# Fitting a minibinder to a thioredoxin surface

How does a small protein grip a surface where greasy and charged groups sit side by side? This site, on a thioredoxin domain-containing protein from Cellvibrionales, presents loops bearing tryptophan, tyrosine, proline and aspartate, next to helices carrying arginines. A binder has to cover the nonpolar parts without stranding the charges.

The target sequence: MKKPSVELYWKKLNHGYLKLQEIVMKFKALLFVVTLIGCEAREFYPLQSGKLVDFDNLQGRWVLINYWAVWCAPCRSEIPDLNEYARTNSDHVSVYGVNYDGVLGNRLDEQIKSLNIQFDTFTVDPRVRWQLEKSDILPETLIISEGGELRHRLIGPQTIESLSELIPGAF

The starting binder, a 66-residue miniprotein: QPPPYRSGPGSEEEWEEAEEEARQWLRENRGDDDPEEEQLFKEIFEELYEEFRRNGGRSPYERRRQ

Structure prediction before any mutation:
């Protein structure tokens, strides 16, 4: 007669193996999930100067992003006000450009110089961070809060007054 | 008076008009003639127009919509 204890012993060992493998699989699955959750890519947006912008760490600064093209007359008309605004609010606001035509390198530098743009320019358009489609119409200005939130999307030329109404002054 | 906003030039004539408008702006805002800046500006517009022509006379954004 076959001993029940021998067959029960193998069933307990096999059951323990299956439990252990199930625990290991759950632990591996948990470790895989934790790795995916913790794998959040930090997005740094390069400027023509070589500096990087981290919209997750603006250090208390608001950001103004101005879209322009050399062929855009109203873009050219607002540049003096943008330059002055950037200069006089440099302690709490960062002003950046984006070339609408996607021009890069020395050709971008040439256009910036020709238009007398006195603020830095992104070489990678950051608009996708806010899931924005590109506008067909220029100028466009994005106003980003110190928390990295899009607060305003403006079409048409801006002035020192219009920007001052939308962006808080220094405290 | 130019309009308060602008779409990209969509024809050779509009590119010529845009260049003339930009050259007039340059003369008004720099205070004198600068042959080096005039030549640079001409080169900028020539390159943008050639890119427009290579794209079948459409802006890059118009191509993406098709």

All structures and binding effects here come from computation, and none has been measured in a laboratory.

The binder has an N-terminal loop and three helices. Its loop runs past target W71, P74 and I137, helix 1 meets W71 and R76, helix 2 stretches from V70 to R107, and helix 3 reaches Y100. Each variant is compared with its parent, the best design so far, and its substitutions carry forward only if it comes out ahead.

## The helices and the leading loop

Does predicted binding drop with A22M+W25Q+F41Q+Y61W? Yes, it drops. Binder M22 and E21 gain contact with target R76 and A73, and Q25 hydrogen bonds to R76. But binder W25's contact with target L115 goes, Q41 gives up F41's packing on target V70, and W61 loses Y61's hydrogen bond to the backbone of target Y100. Trading aromatic rings for glutamines may cost more nonpolar contact than the gains repay.

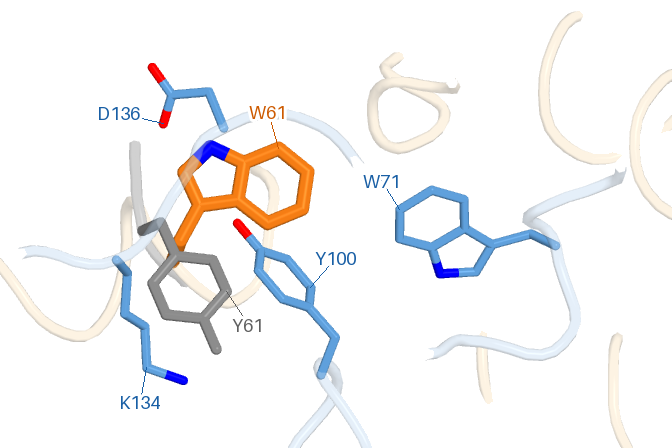
Y61W near target W71, Y100, K134 and D136, with the old side chain gray, the new one orange and target residues blue. Here and below, any dashes link polar atoms that lie close in one sampled model; the description keeps to bonds found in a majority of the models.

Does P4M+G8L leave predicted affinity intact? No, it falls steeply, and the model cannot place the binder reliably. Binder P4 only brushes target P74 and P157, and G8 grazes target W71 and D136. Such light contacts explain little, though proline's rigidity or glycine's small size may help shape the loop.

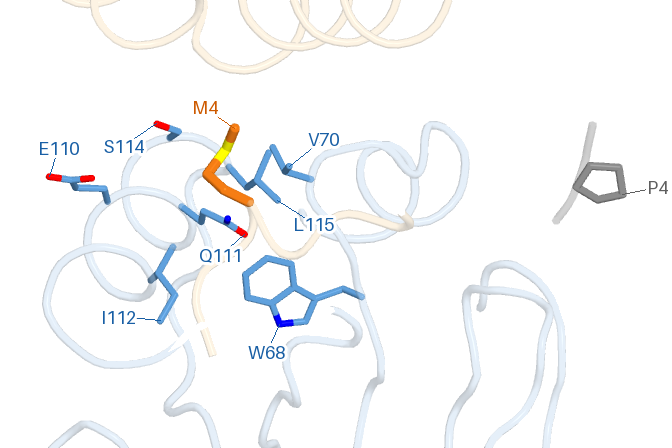
P4M overlaid on the parent's pose, with target residues including W68, V70, S114 and L115.

Is L48V+R65V predicted to be the better binder? No, it is predicted to be much worse. Binder L48 rests against target D101, which the shorter valine hardly reaches, and binder Y61 loses its packing on target Y100. Binder position 65 has no stable contact either way, so leucine's lost reach is the likelier cause.

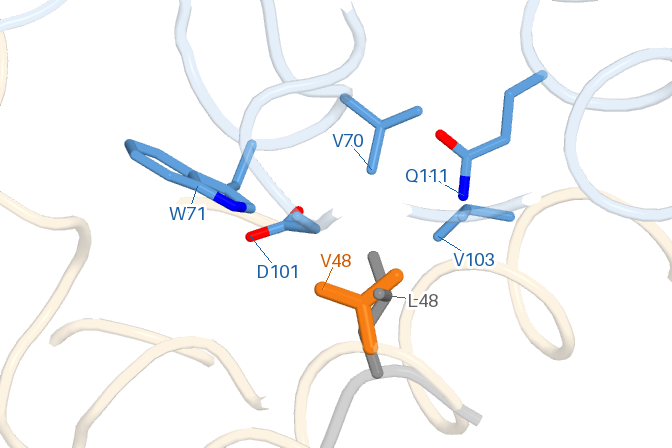
L48V with target V70, W71, D101, V103 and Q111.

Is P4F+Y5K+P9E+R65A predicted to bind more strongly? No, it appears far weaker, with no dependable docked structure. In the parent, binder Y5 lies against target I137 and binder P9 against target W71. Putting charges at both nonpolar contacts while removing two prolines plausibly unsettles the loop.

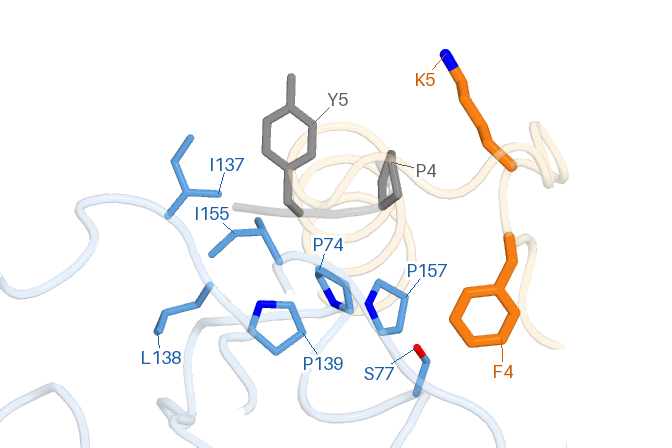
Y5K and P4F overlaid on the parent's pose, near target P74, I137, I155 and P157.

What does E14D+Y61V do to predicted binding strength? It stays about the same, so the parent is kept. Binder position 14 remains off the interface. Binder V61 gives up the tyrosine's contacts with target Y100 and K134 and touches D136 instead, which suggests that the ring is dispensable here.

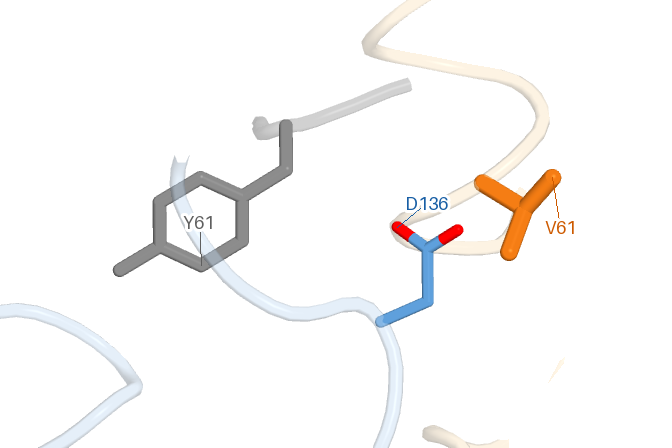
Y61V beside target D136, with the parent overlaid on the variant's pose.

## Along helix 2

Does E47M+L48G lower predicted binding? Yes, drastically, and no convincing complex emerges. Methionine cannot reproduce binder E47's salt bridge with target R107, and glycine removes the side chain with which binder L48 meets target D101. Glycine also tends to loosen helices, so both contact and fold could suffer.

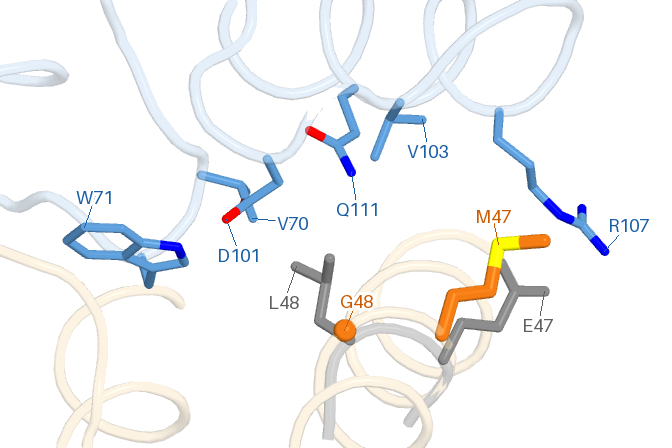
E47M and L48G overlaid on the parent's pose, near target W71, D101, R107 and Q111.

Does predicted affinity survive E21P+F41W? No, it collapses, leaving the binder's position uncertain. Binder E21 hardly touches the target, but a proline there could kink helix 1. Binder F41 sits against target V70 and S114, where tryptophan's larger ring system may not fit.

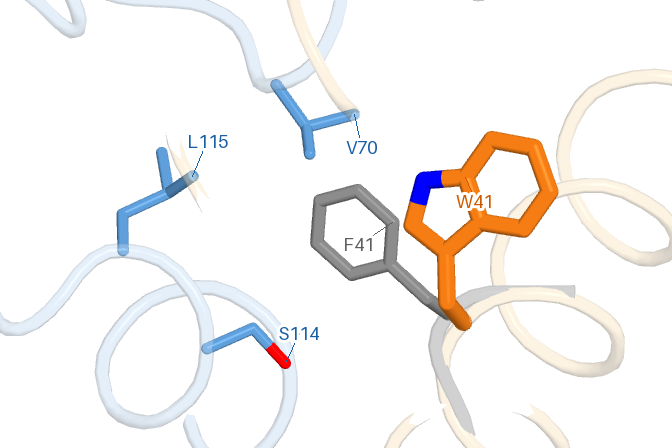
F41W overlaid on the parent's pose, with target V70, S114 and L115.

Is L40Y+F45M expected to make a better binder? No, a far worse one, without a trustworthy bound structure. The parent's L40 leans on target E110, and its F45 covers target V70 and W71. A flexible methionine may be a poor replacement for that flat ring, although the added bulk at binder position 40 could also be responsible.

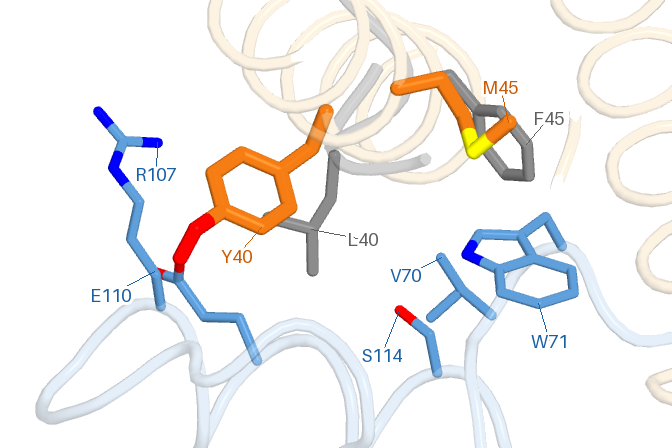
F45M and L40Y with target V70, W71, R107, E110 and S114.

Does the model have S7N+L48F binding more strongly? No, much more weakly. Binder N7 gains a backbone hydrogen bond with target D136, and binder F48 reaches target W71 as well as D101. However, the binder shifts: its Q1 and P2 settle onto the target, while Y5 leaves target I137 and R6 loses its packing on target W71 and P74. The new contacts seem to come at the expense of more useful ones.

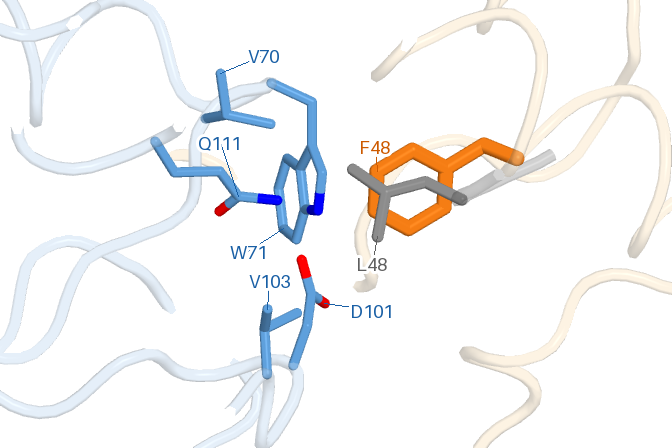
L48F with target V70, W71, D101, V103 and Q111.

How does A22L+E47L affect predicted binding strength? It decreases sharply. Binder L22 presses on target R76, which alanine only skims, and the binder moves. Binder L47 still touches target R107 but cannot form a salt bridge, suggesting that nonpolar contact may not make up for the charge.

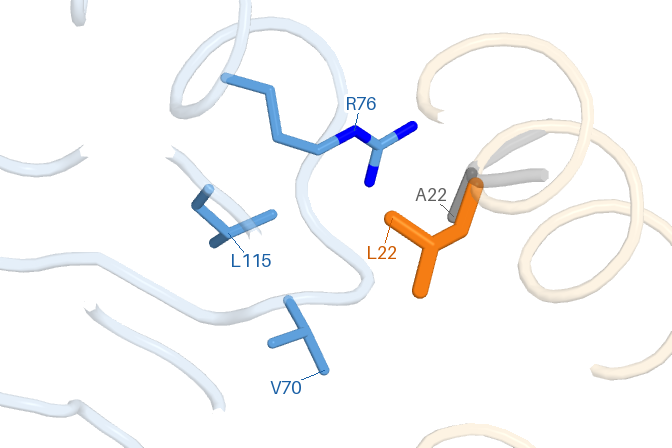
A22L with target V70, R76 and L115.

Does modelled binding fall with A22P+L40F+I44V+L48K? Yes, a long way, and the docking becomes unreliable. Binder L40, I44 and L48 form a stripe along helix 2, facing target E110, Q111 and D101. Lysine might seem a natural partner for that aspartate, but any benefit is hidden in a variant that reshapes the whole stripe and puts proline into helix 1.

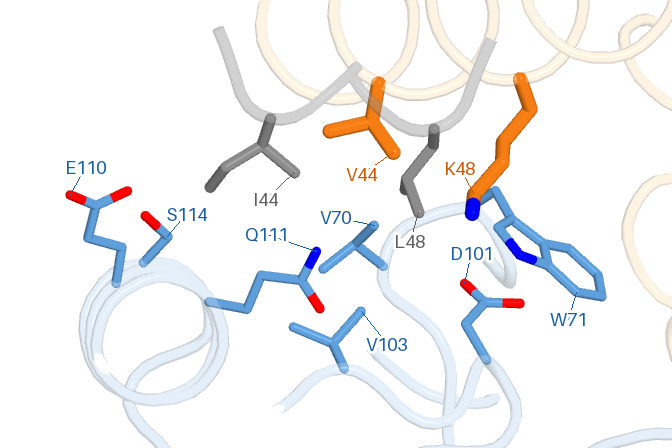
L48K and I44V with target residues including W71, D101, E110 and Q111.

Does Y5K+S7A+F41Y+E47A preserve predicted affinity? No, it plunges, and the model finds no clear placement. Binder position 5 loses the ring that covers target I137, and position 47 loses the charge that pairs with target R107. Binder Y41 also adds a hydroxyl where phenylalanine meets target V70 and S114. Any of these could contribute.

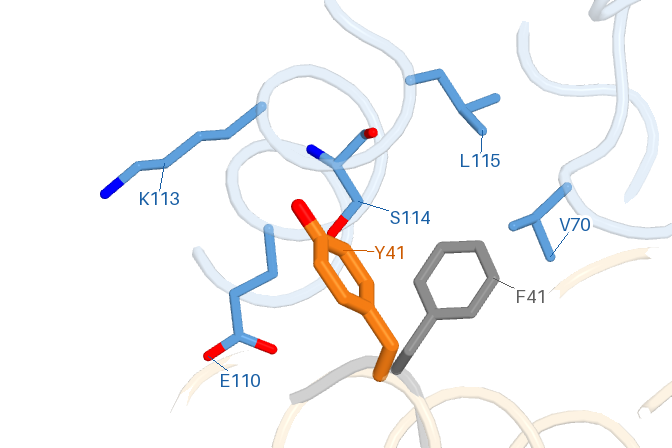
F41Y overlaid on the parent's pose, with target V70, E110, K113, S114 and L115.

## The N-terminal loop and helix 1

Is P4M+G8S+A18G+E47Q predicted to improve on the parent? No, it is predicted to be far worse, with its binding position unresolved. Binder Q47 keeps glutamate's shape but lacks the charge for target R107. The other substitutions alter residues that only graze target P74 or W71, and might act by changing the flexibility of the loop and helix 1.

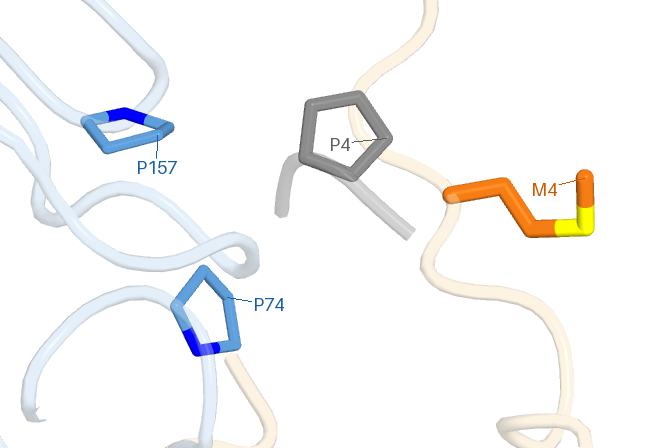
P4M overlaid on the parent's pose, with target P74 and P157.

Is G8L+W25Y expected to bind more tightly? No, it appears far weaker, and no credible complex forms. Binder W25 spans target R76 and L115, which the smaller tyrosine may cover less well. Both variants with leucine at binder position 8 fare badly, hinting at limited room beside target W71.

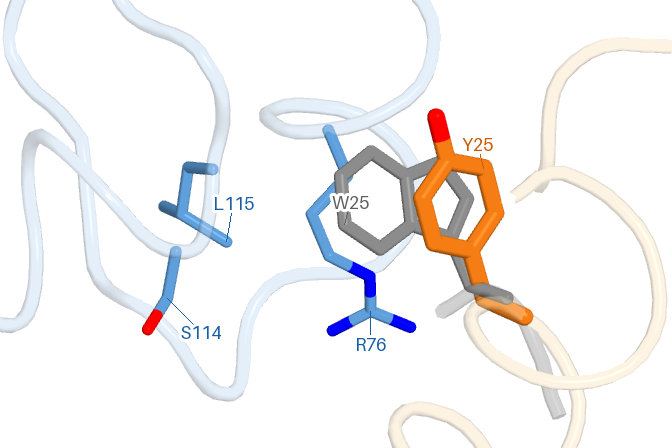
W25Y overlaid on the parent's pose, with target R76, S114 and L115.

What is the predicted impact of P2V+A22R+E47K+Y61E? Binding weakens greatly, and the binder cannot be confidently placed. Judging from the parent, binder R22 would sit near target R76, K47 near target R107, and E61 near target D136. These like-charge pairings probably matter more than binder P2's faint contact with target A73.

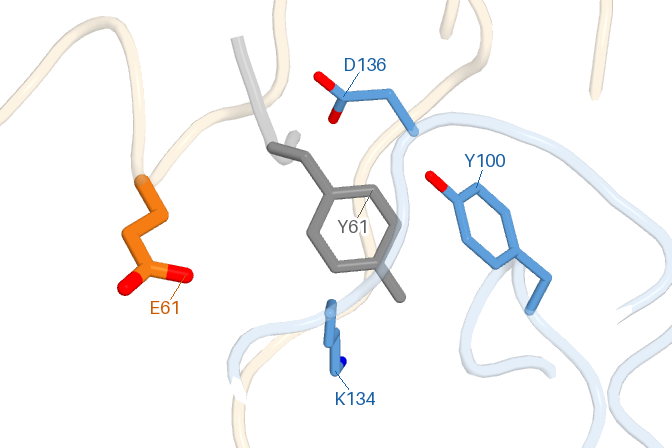
Y61E overlaid on the parent's pose, with target Y100, K134 and D136.

Does predicted binding drop with S7R+G8A? No, it climbs, and this variant becomes the parent. Both original residues only skim target W71 and D136. Now binder R7 forms a salt bridge with target D136 and lies along I137, while binder A8 nestles against target W71 and Y100 and makes a backbone hydrogen bond with D136. Binder E43 also pairs with target R107. A complementary charge and a small methyl group seem to suit this stretch, though their separate shares are unknown.

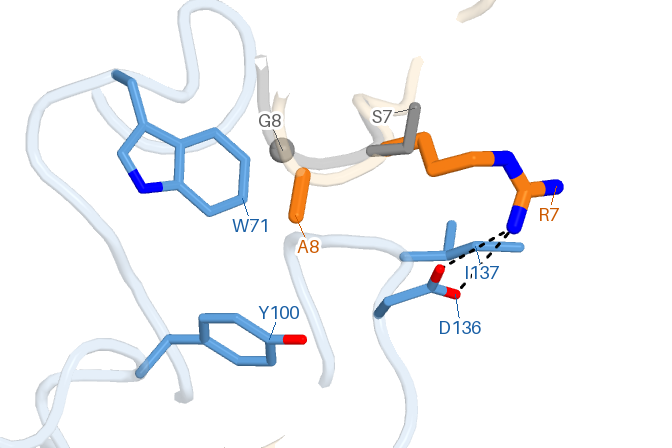
S7R and G8A with target W71, Y100, D136 and I137.

## Helix 3 and the loop beside W71

Does P9G+A22V+P60A+Y61A leave the new parent's predicted affinity intact? No, it drops heavily, with no reliable bound arrangement. Binder P9's ring no longer covers target W71, and Y61's no longer meets target Y100 and K134. Binder A22 and P60 touch the target only lightly. Since an earlier variant tolerates losing Y61, suspicion falls more on the lost prolines or on valine's bulk in helix 1.

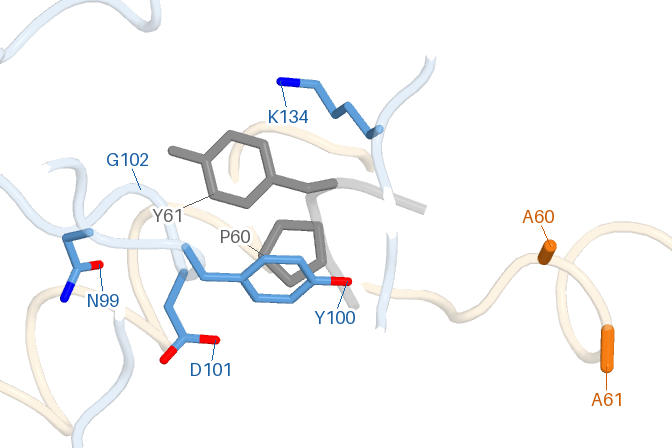
Y61A and P60A overlaid on the parent's pose, near target Y100, D101 and K134.

Is R6K+P9I+L40R+S59W predicted to be the better binder? No, it is predicted to be much worse, and its docking is uncertain. Lysine keeps binder R6's charge but lacks the flat guanidinium group, which may help it pack against target W71, C72 and P74. The variant also replaces binder P9 on target W71, L40 on target E110, and S59, which hydrogen bonds to target Y100, so the cause cannot be singled out.

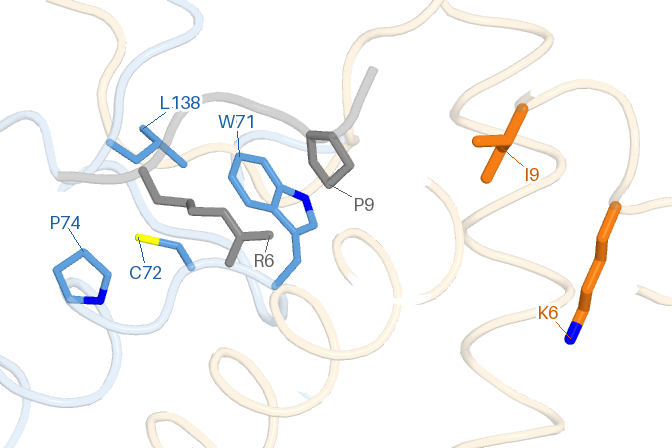
R6K and P9I overlaid on the parent's pose, with target W71, C72, P74 and L138.

Is R6Y+A18Y+Y61A+R64E predicted to bind more strongly? Yes, it appears stronger, and all four substitutions are kept. Binder Y6 retains the backbone hydrogen bond with target L138 and covers target A73 along with W71, C72 and P74. Binder Y18 packs against target W71, which alanine hardly touches.

In helix 3, binder A61 makes a backbone hydrogen bond to target Y100 and touches K134 and D136, while binder E64, previously an arginine with no stable contact, meets target K134. Binder P60 now rests on target Y100 and K134, and binder Y5 reaches target I155. Plausibly, the new rings cover the nonpolar patch better while the smaller alanine lets helix 3 settle closer.

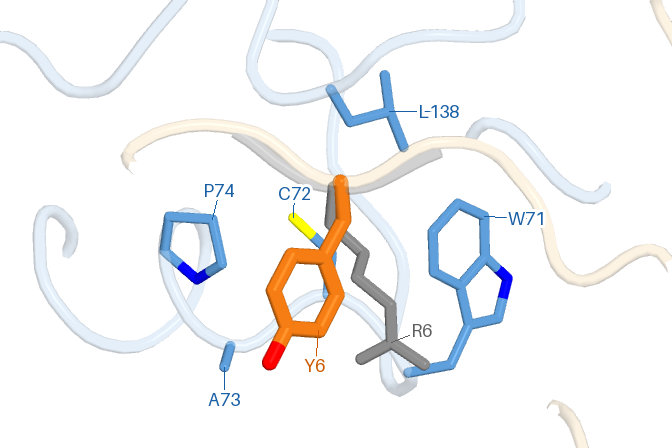
R6Y with target W71, C72, A73, P74 and L138.

## What this target asks of a binder

The best design overall is S7R+G8A+R6Y+A18Y+Y61A+R64E. It is predicted to bind far better than the starting design, and its interface is modelled with confidence.

Its sequence: QPPPYYRAPGSEEEWEEYEEEARQWLRENRGDDDPEEEQLFKEIFEELYEEFRRNGGRSPAERERQ

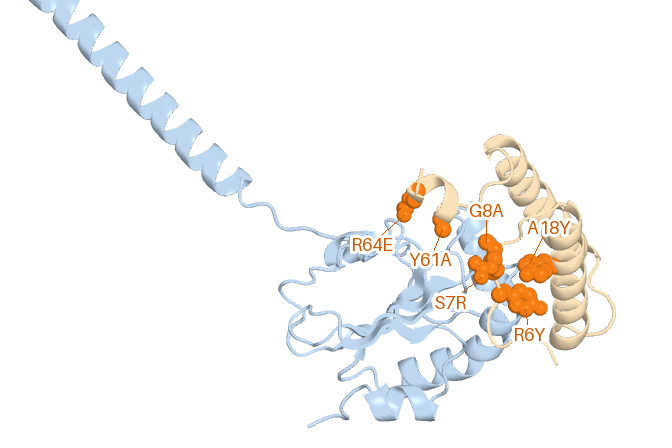
The final complex, with the target pale blue, the binder pale orange and side chains that differ from the start as orange spheres.

Because substitutions come in groups, these preferences are inferences. The predictions favor surrounding target W71 with rings and small nonpolar groups, here binder Y6, A8, P9, W15, Y18 and F45. They also favor a loop whose backbone bonds to target D136 and L138, with an aromatic residue at binder position 5 over target I137 and I155.

Around that center, the favored charges complement the target: arginine at binder position 7 for target D136, and glutamate at 47 for target R107. Every variant that replaces binder E47 is predicted to be far worse. The models also favor keeping binder W25 against target R76 and L115, F41 against V70 and S114, and the aliphatic L40, I44 and L48 along helix 2. Binder position 61 can be small, with P60 and E64 helping to cover target K134.

The predictions argue against leucine at binder position 8, anything larger than alanine at 22, removing P4 or P9, putting proline or glycine into the helices, and setting new charges against like ones. Above all, they favor added contacts that leave the binder's existing seat on target W71 undisturbed.